# Fitting a nanobody to a Campylobacterota periplasmic protein

This site asks a binder to cover exposed aromatic and aliphatic side chains, many of them on helices, while also accommodating the lysines at the edge of the patch. The target is a periplasmic protein from Campylobacterota, and the binder is a nanobody. All structures and binding outcomes here are computed predictions, and none comes from an assay.

Target sequence: MKIKYLYILLLAPLLSFAELNIEKVNEALSSIESDKKLSYFSNNKSLMTKLKITKTDSIKKADILLFPKNKSSKKIIIVDSYSELKKDKKSIGAIYVKKGRTQIMFVDERLKKNGLRISNSKYRINECNLNPICFLNLTK

Starting nanobody: DVQLVESGGGLVQPGGSLRLSCAASESISGILMMAWYRQGPGEQRELVAVIGMDGDAAYADSVKGRFTISRDNAKNMVYLLMSNLRPEDTAVYYCNRNFRPPWGQGTQVTVSS

Folding the sequences together gives this model.
């Protein structure tokens, strides 16, 4: 008589969830200084419920678009990739995950162009930090 | 502070090749710029090559076309592949994550016949 062992072992692949560190994102966004209260719009409603920023459901009323899908607007934006930060000068900063770590950076010259500043130097970078040729020429 | 350890230097004949390595004590995947500098005898330290987070690179004119900077974020390594070496490439080579101190011990490259 053969004993039949039925082992159903569901080996789900180990999923590494590379999520934004909400505490760091809130810290960075709260450190952006302006002469008026800033309002944000994003299509990512799940993320927006976790943030402590002032929110609007109207792109027209927003001061800053967070991770916009459509970048044809003239409004300043925060992007979700390093490459978009380099390409789109309307982007004042980037917030994204790389290798399990939340990356947050804001370009000082672009902030100032829009009447903004960031006092927390942890999140502040310069234009040349995005351009190796610019960086090389500064050190000459 | 992040510690950076340079290695791979040595004595090589003109026209030879070397690959320098820079081992970082912490993850470099989020570091915007990694760079190689060098300081020859009696000279000031000079920037040789710089690489951005996307792999974009820039080179000093004196090494352009002969040197290649690269980064391996998974291994926390930065490399400088030096080809067609000349006596004027003789220097201590330093890896750096920011354009300022702290500096490591460096690695000596000597190009001599």
């Amino acid at each position: 008589m053969k004993i039949k062992y039925l082992y159903i072992l569901l080996l789900a692949p180990l999923l590494s969830f590379a999520e934004l560190n909400i505490e760091k994102v809130n810290e960075a966004l709260s450190s952006i200084e302006s002469d008026k209260k800033l309002s944000y719009f994003s299509n990512n409603k799940s993320l927006m419920t976790k943030l402590k920023i002032t929110k609007t459901d109207s792109i027209k009323k927003a001061d800053i678009l967070l991770f916009p899908k459509n970048k044809s607007s003239k409004k300043i934006i925060i992007v979700d990739s390093y490459s978009e930060l380099k390409k789109d000068k309307k982007s004042i900063g980037a917030i994204y995950v790389k290798k399990g770590r939340t990356q947050i950076m804001f370009v000082d010259e672009r902030l100032k162009k829009n009447g903004l500043r960031i006092s927390n130097s942890k999140y502040r970078i310069n234009e040349c930090n995005l351009n190796p040729i610019c960086f090389l020429n500064l050190t000459k | 502070d992040v510690q950076l350890v340079e290695s791979g230097g040595g004595l090589v004949q003109p026209g030879g090749s070397l690959r320098l390595s820079c081992a970082a004590s912490e993850s470099i995947s989020g570091i915007l710029m990694m760079a190689w500098y060098r300081q020859g005898p009696g000279e000031q330290r000079e920037l040789v090559a710089v690489i951005g987070m996307d792999g974009d690179a820039a080179y000093a004119d004196s090494v352009k076309g002969r040197f290649t900077i690269s980064r391996d974020n998974a291994k926390n390594m930065v490399y400088l592949l030096m080809s067609n070496l000349r006596p004027e490439d003789t220097a201590v080579y330093y890896c750096n994550r920011n354009f300022r101190p702290p500096w490591g011990q460096g690695t000596q490259v000597t190009v001599s016949s």

Residues are numbered sequentially along each chain, without an antibody numbering scheme. Each design is made from, and compared with, the best one so far, which we call the template.

## Design 1

The nanobody's methionine 33 goes to histidine and aspartate 56 to tyrosine. Met33, in CDR1, lies against the target's Asn129, Leu130, Asn131, Pro132 and Phe135. Asp56, in CDR2, forms a salt bridge with target Lys86 and touches Pro132.

With both substitutions in place, predicted binding is far weaker than for the template, and no reliable pose emerges. Either a rigid ring at 33 or the loss of the charge pair could be responsible.

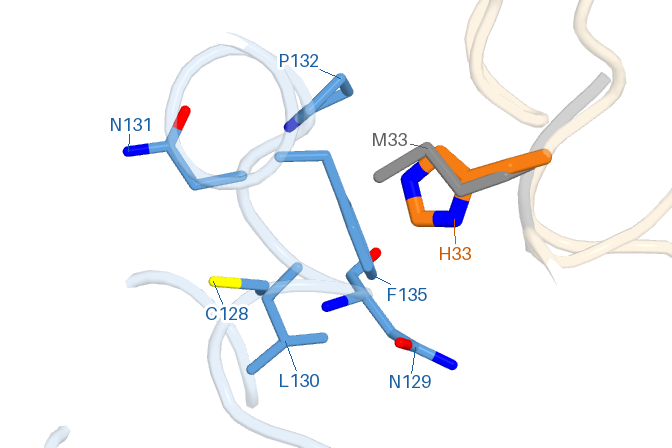
Methionine 33 to histidine, with the old side chain gray, the new one orange, and target residues Cys128 to Pro132 and Phe135 blue. In every panel, a dashed line is a polar contact in that particular model; the discussion ignores those that don't recur across predictions.

## Design 2

Methionine 33 alone goes to phenylalanine, at the same spot beside the target's Pro132 and Phe135.

Carrying this substitution, the binder is expected to attach far less firmly. Again the model cannot place it with confidence. Phenylalanine is hydrophobic too, so the likely trouble is shape: methionine can bend into a space that a broad ring cannot enter.

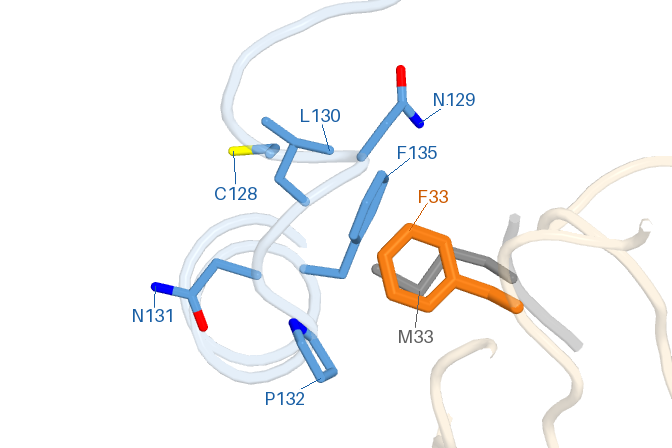
Methionine 33 to phenylalanine, beside target Cys128 to Pro132 and Phe135.

## Design 3

Methionine 53 in CDR2 goes to phenylalanine, and phenylalanine 99 in CDR3 to arginine. The old residues rest on target Tyr82 and Phe135, respectively.

Predicted affinity is reduced. Phe53 keeps Tyr82 and reaches target Lys98, Arg99 lies against Thr139, and the binder's Asn98 now meets Phe135. A positive charge may be unwelcome near this hydrophobic helix, but we cannot separate the two substitutions.

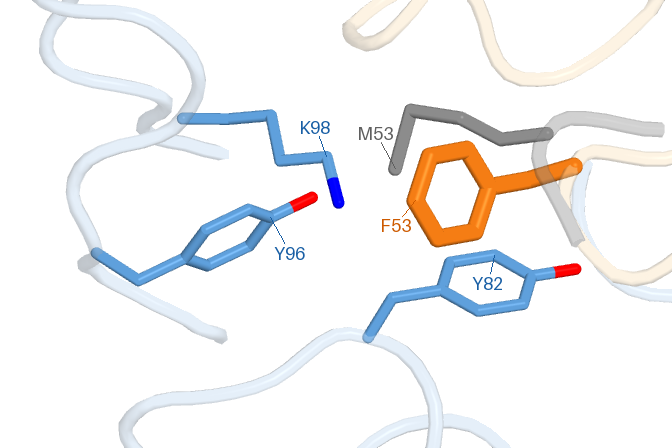
Methionine 53 to phenylalanine, with target Tyr82, Tyr96 and Lys98.

## Design 4

Phenylalanine 99, which leans on the target's Phe135, goes to glycine.

With glycine in place, predicted binding rises, and this design becomes the template. Gly99 makes no persistent contact with the target, so the aromatic contact appears dispensable. Perhaps removing the ring relieves crowding, or glycine lets CDR3 relax.

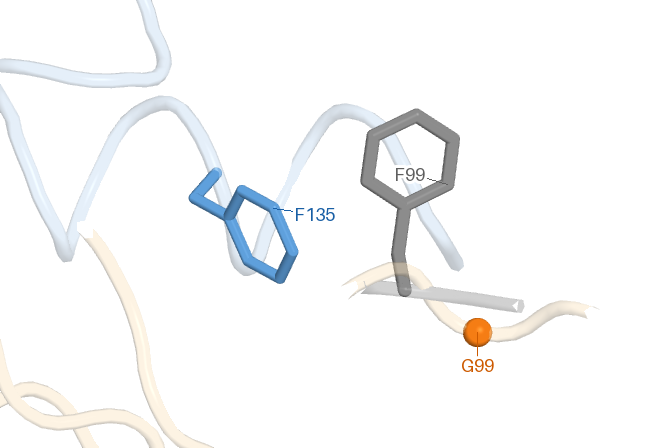
Phenylalanine 99 to glycine, near target Phe135.

## Design 5

Leucine 32 in CDR1 goes to proline, and tyrosine 59 in CDR2 to phenylalanine. Leu32 contacts target Tyr82, Ile125 and Asn129, while Tyr59 only grazes Leu136.

Against the template, this variant ranks lower for predicted binding. Pro32 touches Tyr82, Met105 and Ile125, and Phe59 stays peripheral. Elsewhere, Met33 loses target Leu130 and Asp54 loses Lys86. Proline may distort the loop, although it is not tested alone.

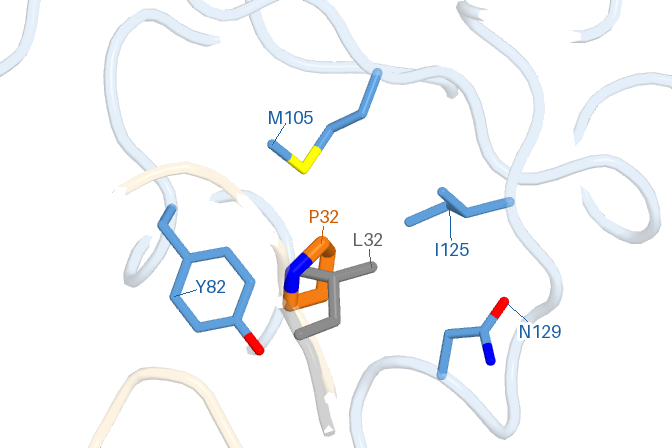
Leucine 32 to proline, among target Tyr82, Met105, Ile125 and Asn129.

## Design 6

Methionine 33 goes to leucine and asparagine 98 to tyrosine. Met33 covers target Asn129 to Pro132 and Phe135, whereas Asn98, in CDR3, has no lasting contact.

This variant is predicted to associate about as readily as the template, which we keep. Leu33 holds Asn129, Pro132 and Phe135, Tyr98 reaches Asn129, and Asp54 loses Lys86. An aliphatic side chain seems to fit at 33 where the rings did not.

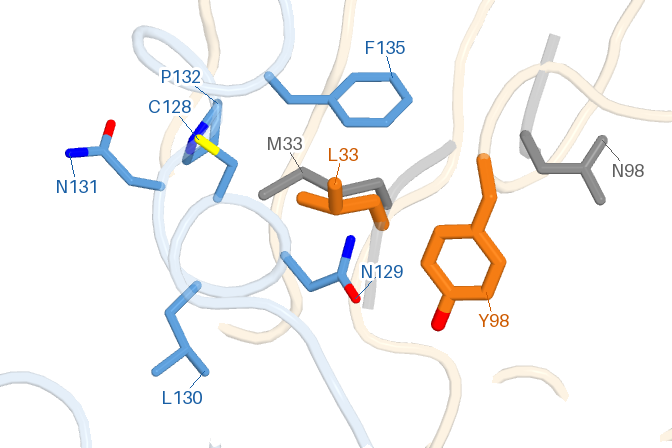
Methionine 33 to leucine and asparagine 98 to tyrosine, with target Cys128 to Pro132 and Phe135.

## Design 7

Arginine 97, a CDR3 residue that just brushes target Phe135, goes to serine.

With serine here, predicted binding is about the same, and the template stands. Ser97 is equally marginal, and Asp54 again loses Lys86. Neither the arginine nor that Asp54 contact looks essential.

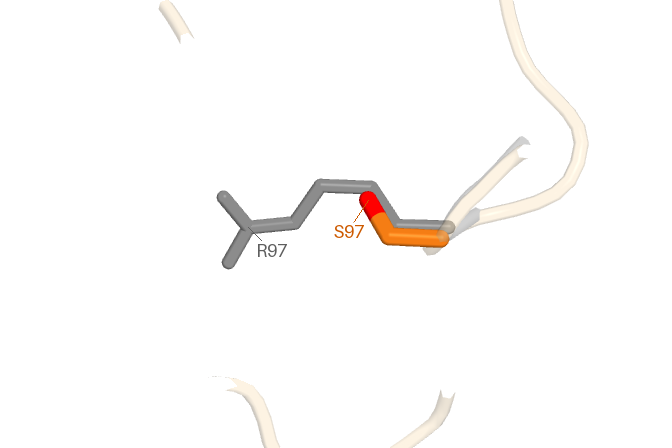
Arginine 97 to serine, with no target residue close enough to draw.

## Design 8

Leucine 32 and tyrosine 59 both go to arginine. Leu32 sits against target Tyr82, Ile125 and Asn129, and Tyr59 at the fringe of Leu136.

Carrying both arginines, the binder is predicted to attach far less firmly. Arg32 retains only Ile125, while Arg59 still skims Leu136. Suspicion falls on position 32, where a charge enters largely hydrophobic surroundings.

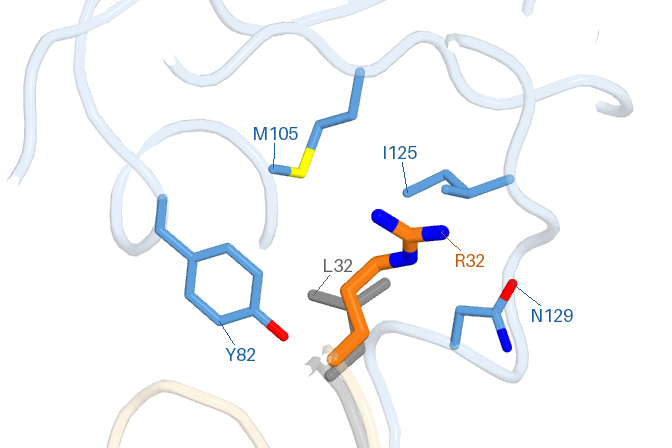
Leucine 32 to arginine, with target Tyr82, Met105, Ile125 and Asn129.

## Design 9

Glycine 30 in CDR1 goes to asparagine, and asparagine 98 in CDR3 to glutamate. Neither old residue engages the target consistently.

Computed affinity improves, and both substitutions enter the template. Asn30 lies against the target's Lys98 and Gln103, while the binder's Glu98 barely reaches Phe135. An amide suits those polar strand residues, and an added acid may complement the lysine-rich target, but the gain belongs to the pair.

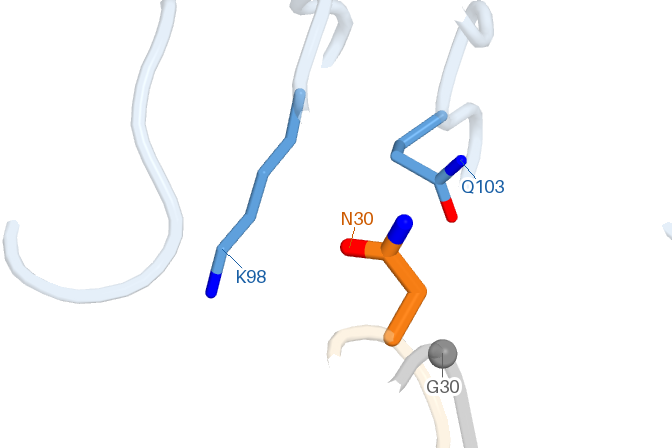
Glycine 30 to asparagine, beside target Lys98 and Gln103.

## Design 10

Methionine 33 goes to leucine, now with proline 101 to leucine. In this template Met33 contacts target Asn129 to Pro132, and Pro101, in CDR3, has no steady partner.

With these leucines in place, predicted binding rises, and both are carried forward. Leu33 keeps Asn129 and Pro132, gives up Leu130 and Asn131, and picks up Phe135. Leu101 makes no stable contact. Better packing at 33 is plausible, but leucine there brought no net gain in design 6, so a change in CDR3 conformation may matter too.

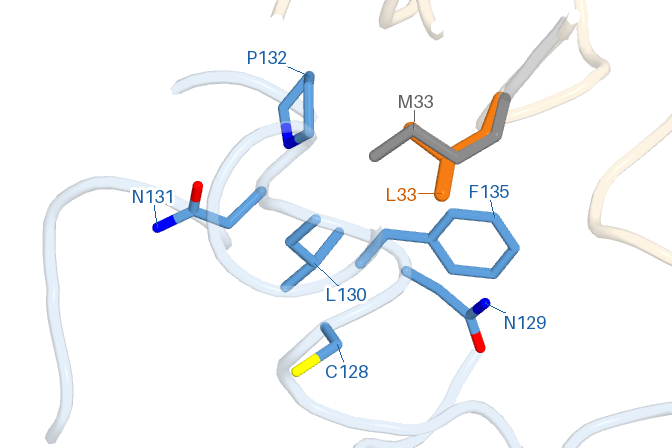
Methionine 33 to leucine, against target Cys128 to Pro132 and Phe135.

## Design 11

Valine 50 in CDR2, which nestles against target Pro132 and Phe135, goes to phenylalanine.

The variant ranks far below the template for predicted binding and yields no trustworthy pose. As at position 33, a ring probably needs more room than this face of the helix allows.

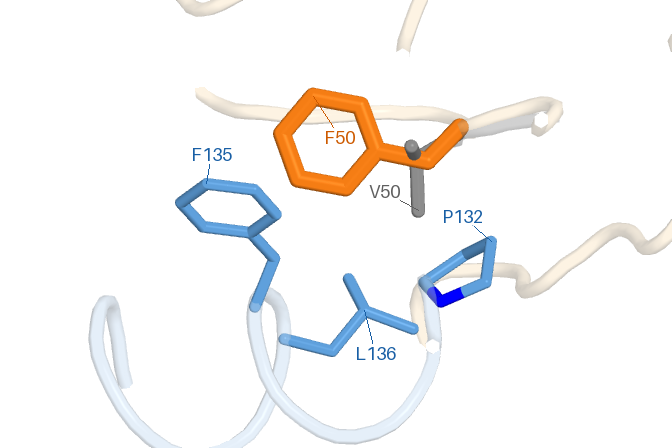
Valine 50 to phenylalanine, with target Pro132, Phe135 and Leu136.

## Design 12

Aspartate 56, which pairs with target Lys86 and touches Pro132, goes to glutamate.

The modelled variant associates about as readily as the template and is not adopted. Glu56 preserves both interactions, and the binder's Ser29 gains a hydrogen bond to target Lys99. The flexible lysine at 86 can apparently meet an acid of either length.

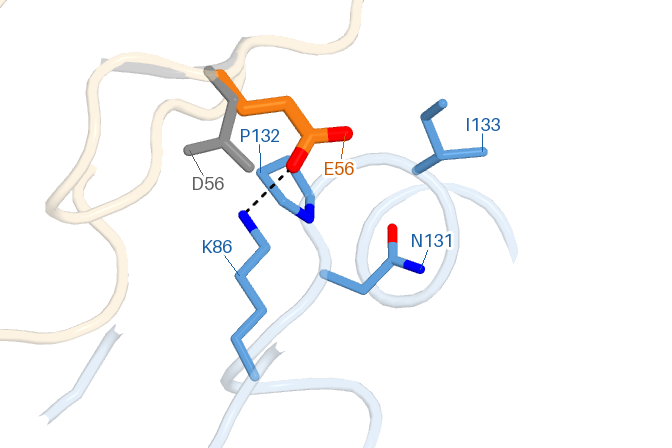
Aspartate 56 to glutamate, with target Lys86, Asn131, Pro132 and Ile133.

## Design 13

Isoleucine 51, a CDR2 residue in only glancing contact with target Pro132, goes to proline.

With proline here, predicted binding is far weaker, and the pose is no longer well defined. So slight a contact cannot explain this. More likely, proline's constrained backbone and missing amide hydrogen disrupt the strand carrying Val50.

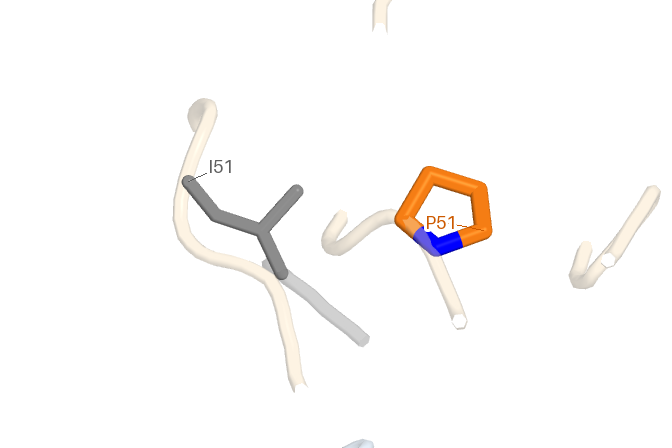
Isoleucine 51 to proline, with no target residue near enough to show.

## Design 14

Tyrosine 59, at the edge of target Leu136, goes to arginine on its own.

Carrying Arg59, the binder should attach with about equal firmness by prediction, so the template is unchanged. The contact with Leu136 remains faint. Although the background differs, this supports Arg32 as the main cause of the loss in design 8.

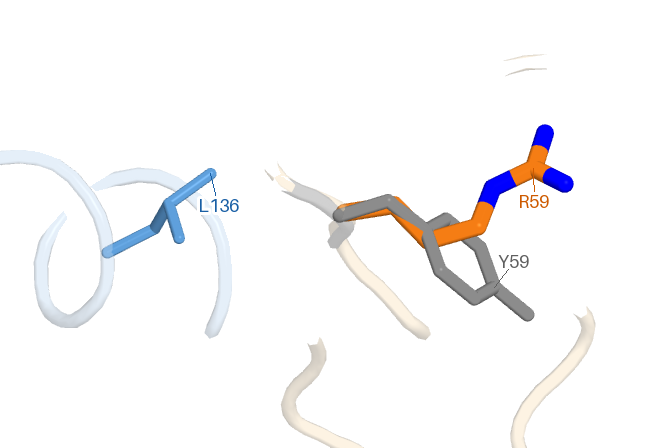
Tyrosine 59 to arginine, near target Leu136.

## Design 15

The same tyrosine 59, grazing target Leu136, goes to aspartate.

Predicted affinity is essentially unchanged, and we keep the template. Asp59 hardly touches Leu136, and the binder's Ala58 loses its contact with that residue. Tolerance of either charge suggests that side chain 59 faces mostly solvent.

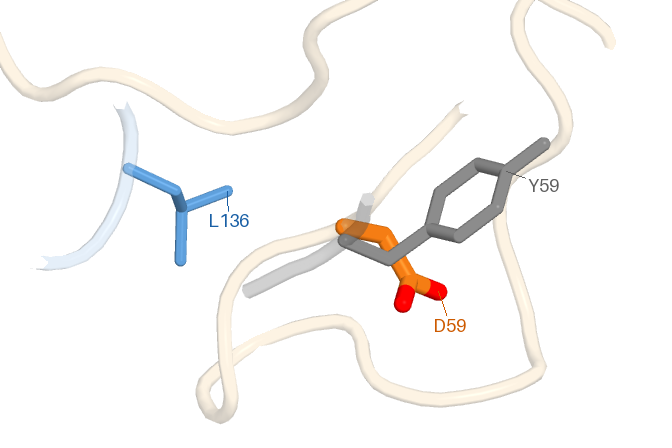
Tyrosine 59 to aspartate, near target Leu136.

## Design 16

Leucine 32 goes to phenylalanine and tyrosine 59 to arginine. Leu32 now fits against target Tyr82, Met105 and Ile125, with Tyr59 still on the margin of Leu136.

With this pair in place, predicted binding falls. Phe32 keeps leucine's partners and adds Asn129 and Leu130, while Arg59 stays marginal. Because Arg59 alone is neutral on this template, the ring is the probable cause: it touches more of the target but may crowd it.

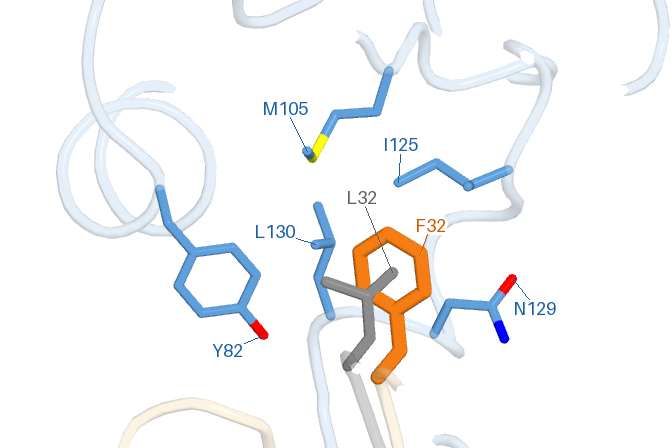
Leucine 32 to phenylalanine, among target Tyr82, Met105, Ile125, Asn129 and Leu130.

## Design 17

Isoleucine 51, lightly brushing target Pro132, goes to glutamine.

This variant ranks about level with the template for predicted binding and does not replace it. Gln51 is just as remote from Pro132. Tolerance of a polar side chain supports a backbone explanation for the proline result.

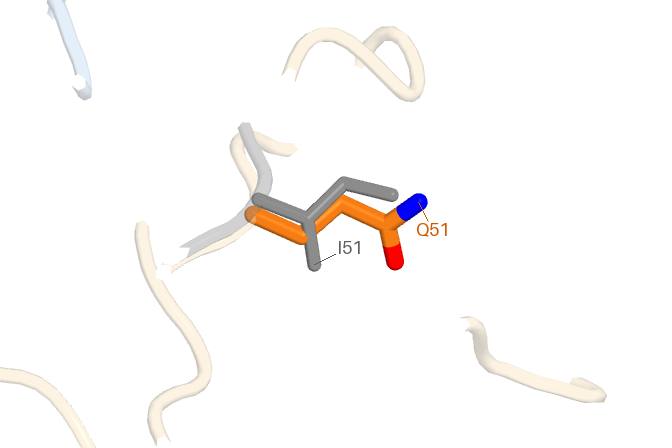
Isoleucine 51 to glutamine, with no target residue within drawing range.

## What this target wants

The best design overall is design 10. It carries glycine 30 to asparagine, methionine 33 to leucine, asparagine 98 to glutamate, phenylalanine 99 to glycine and proline 101 to leucine. Its predicted binding is far better than that of the starting nanobody, and its interface is modelled with confidence.

Final nanobody: DVQLVESGGGLVQPGGSLRLSCAASESISNILLMAWYRQGPGEQRELVAVIGMDGDAAYADSVKGRFTISRDNAKNMVYLLMSNLRPEDTAVYYCNREGRLPWGQGTQVTVSS

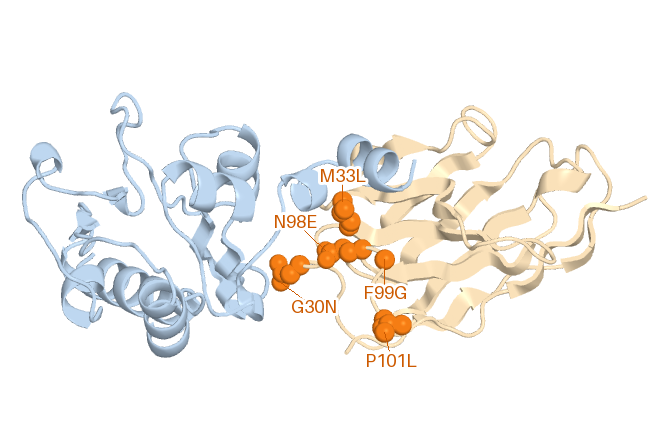
The final complex, with the target pale blue, the binder pale orange, and side chains that differ from the start as orange spheres.

The predictions favor a hydrophobic center built from modest aliphatic side chains. The binder's Leu33, Val50, Ala58 and framework Leu47 together cover the target helix bearing Pro132, Ile133, Phe135, Leu136 and Thr139. Leu32 fits against target Tyr82, Met105 and Ile125, and Met53 also rests on Tyr82. Leu47 and Ala58 are never varied, so their roles rest on the model alone.

At the rim, the predictions favor polar partners. The binder's Asp54 and Asp56 form salt bridges with target Lys86, and glutamate serves equally at 56. Ser29 and Asn30 hydrogen-bond to target Lys98, through the serine's backbone and the lysine's backbone, respectively, and also contact Lys99 and Gln103. CDR3 contributes little direct contact, with glycine preferred at 99, and position 59 accepts either charge.

The predictions argue against aromatic rings at 33 and 50, proline at 51, and probably phenylalanine, arginine or proline at 32. On this surface, a side chain that fits appears to be worth more than one that touches more of the target.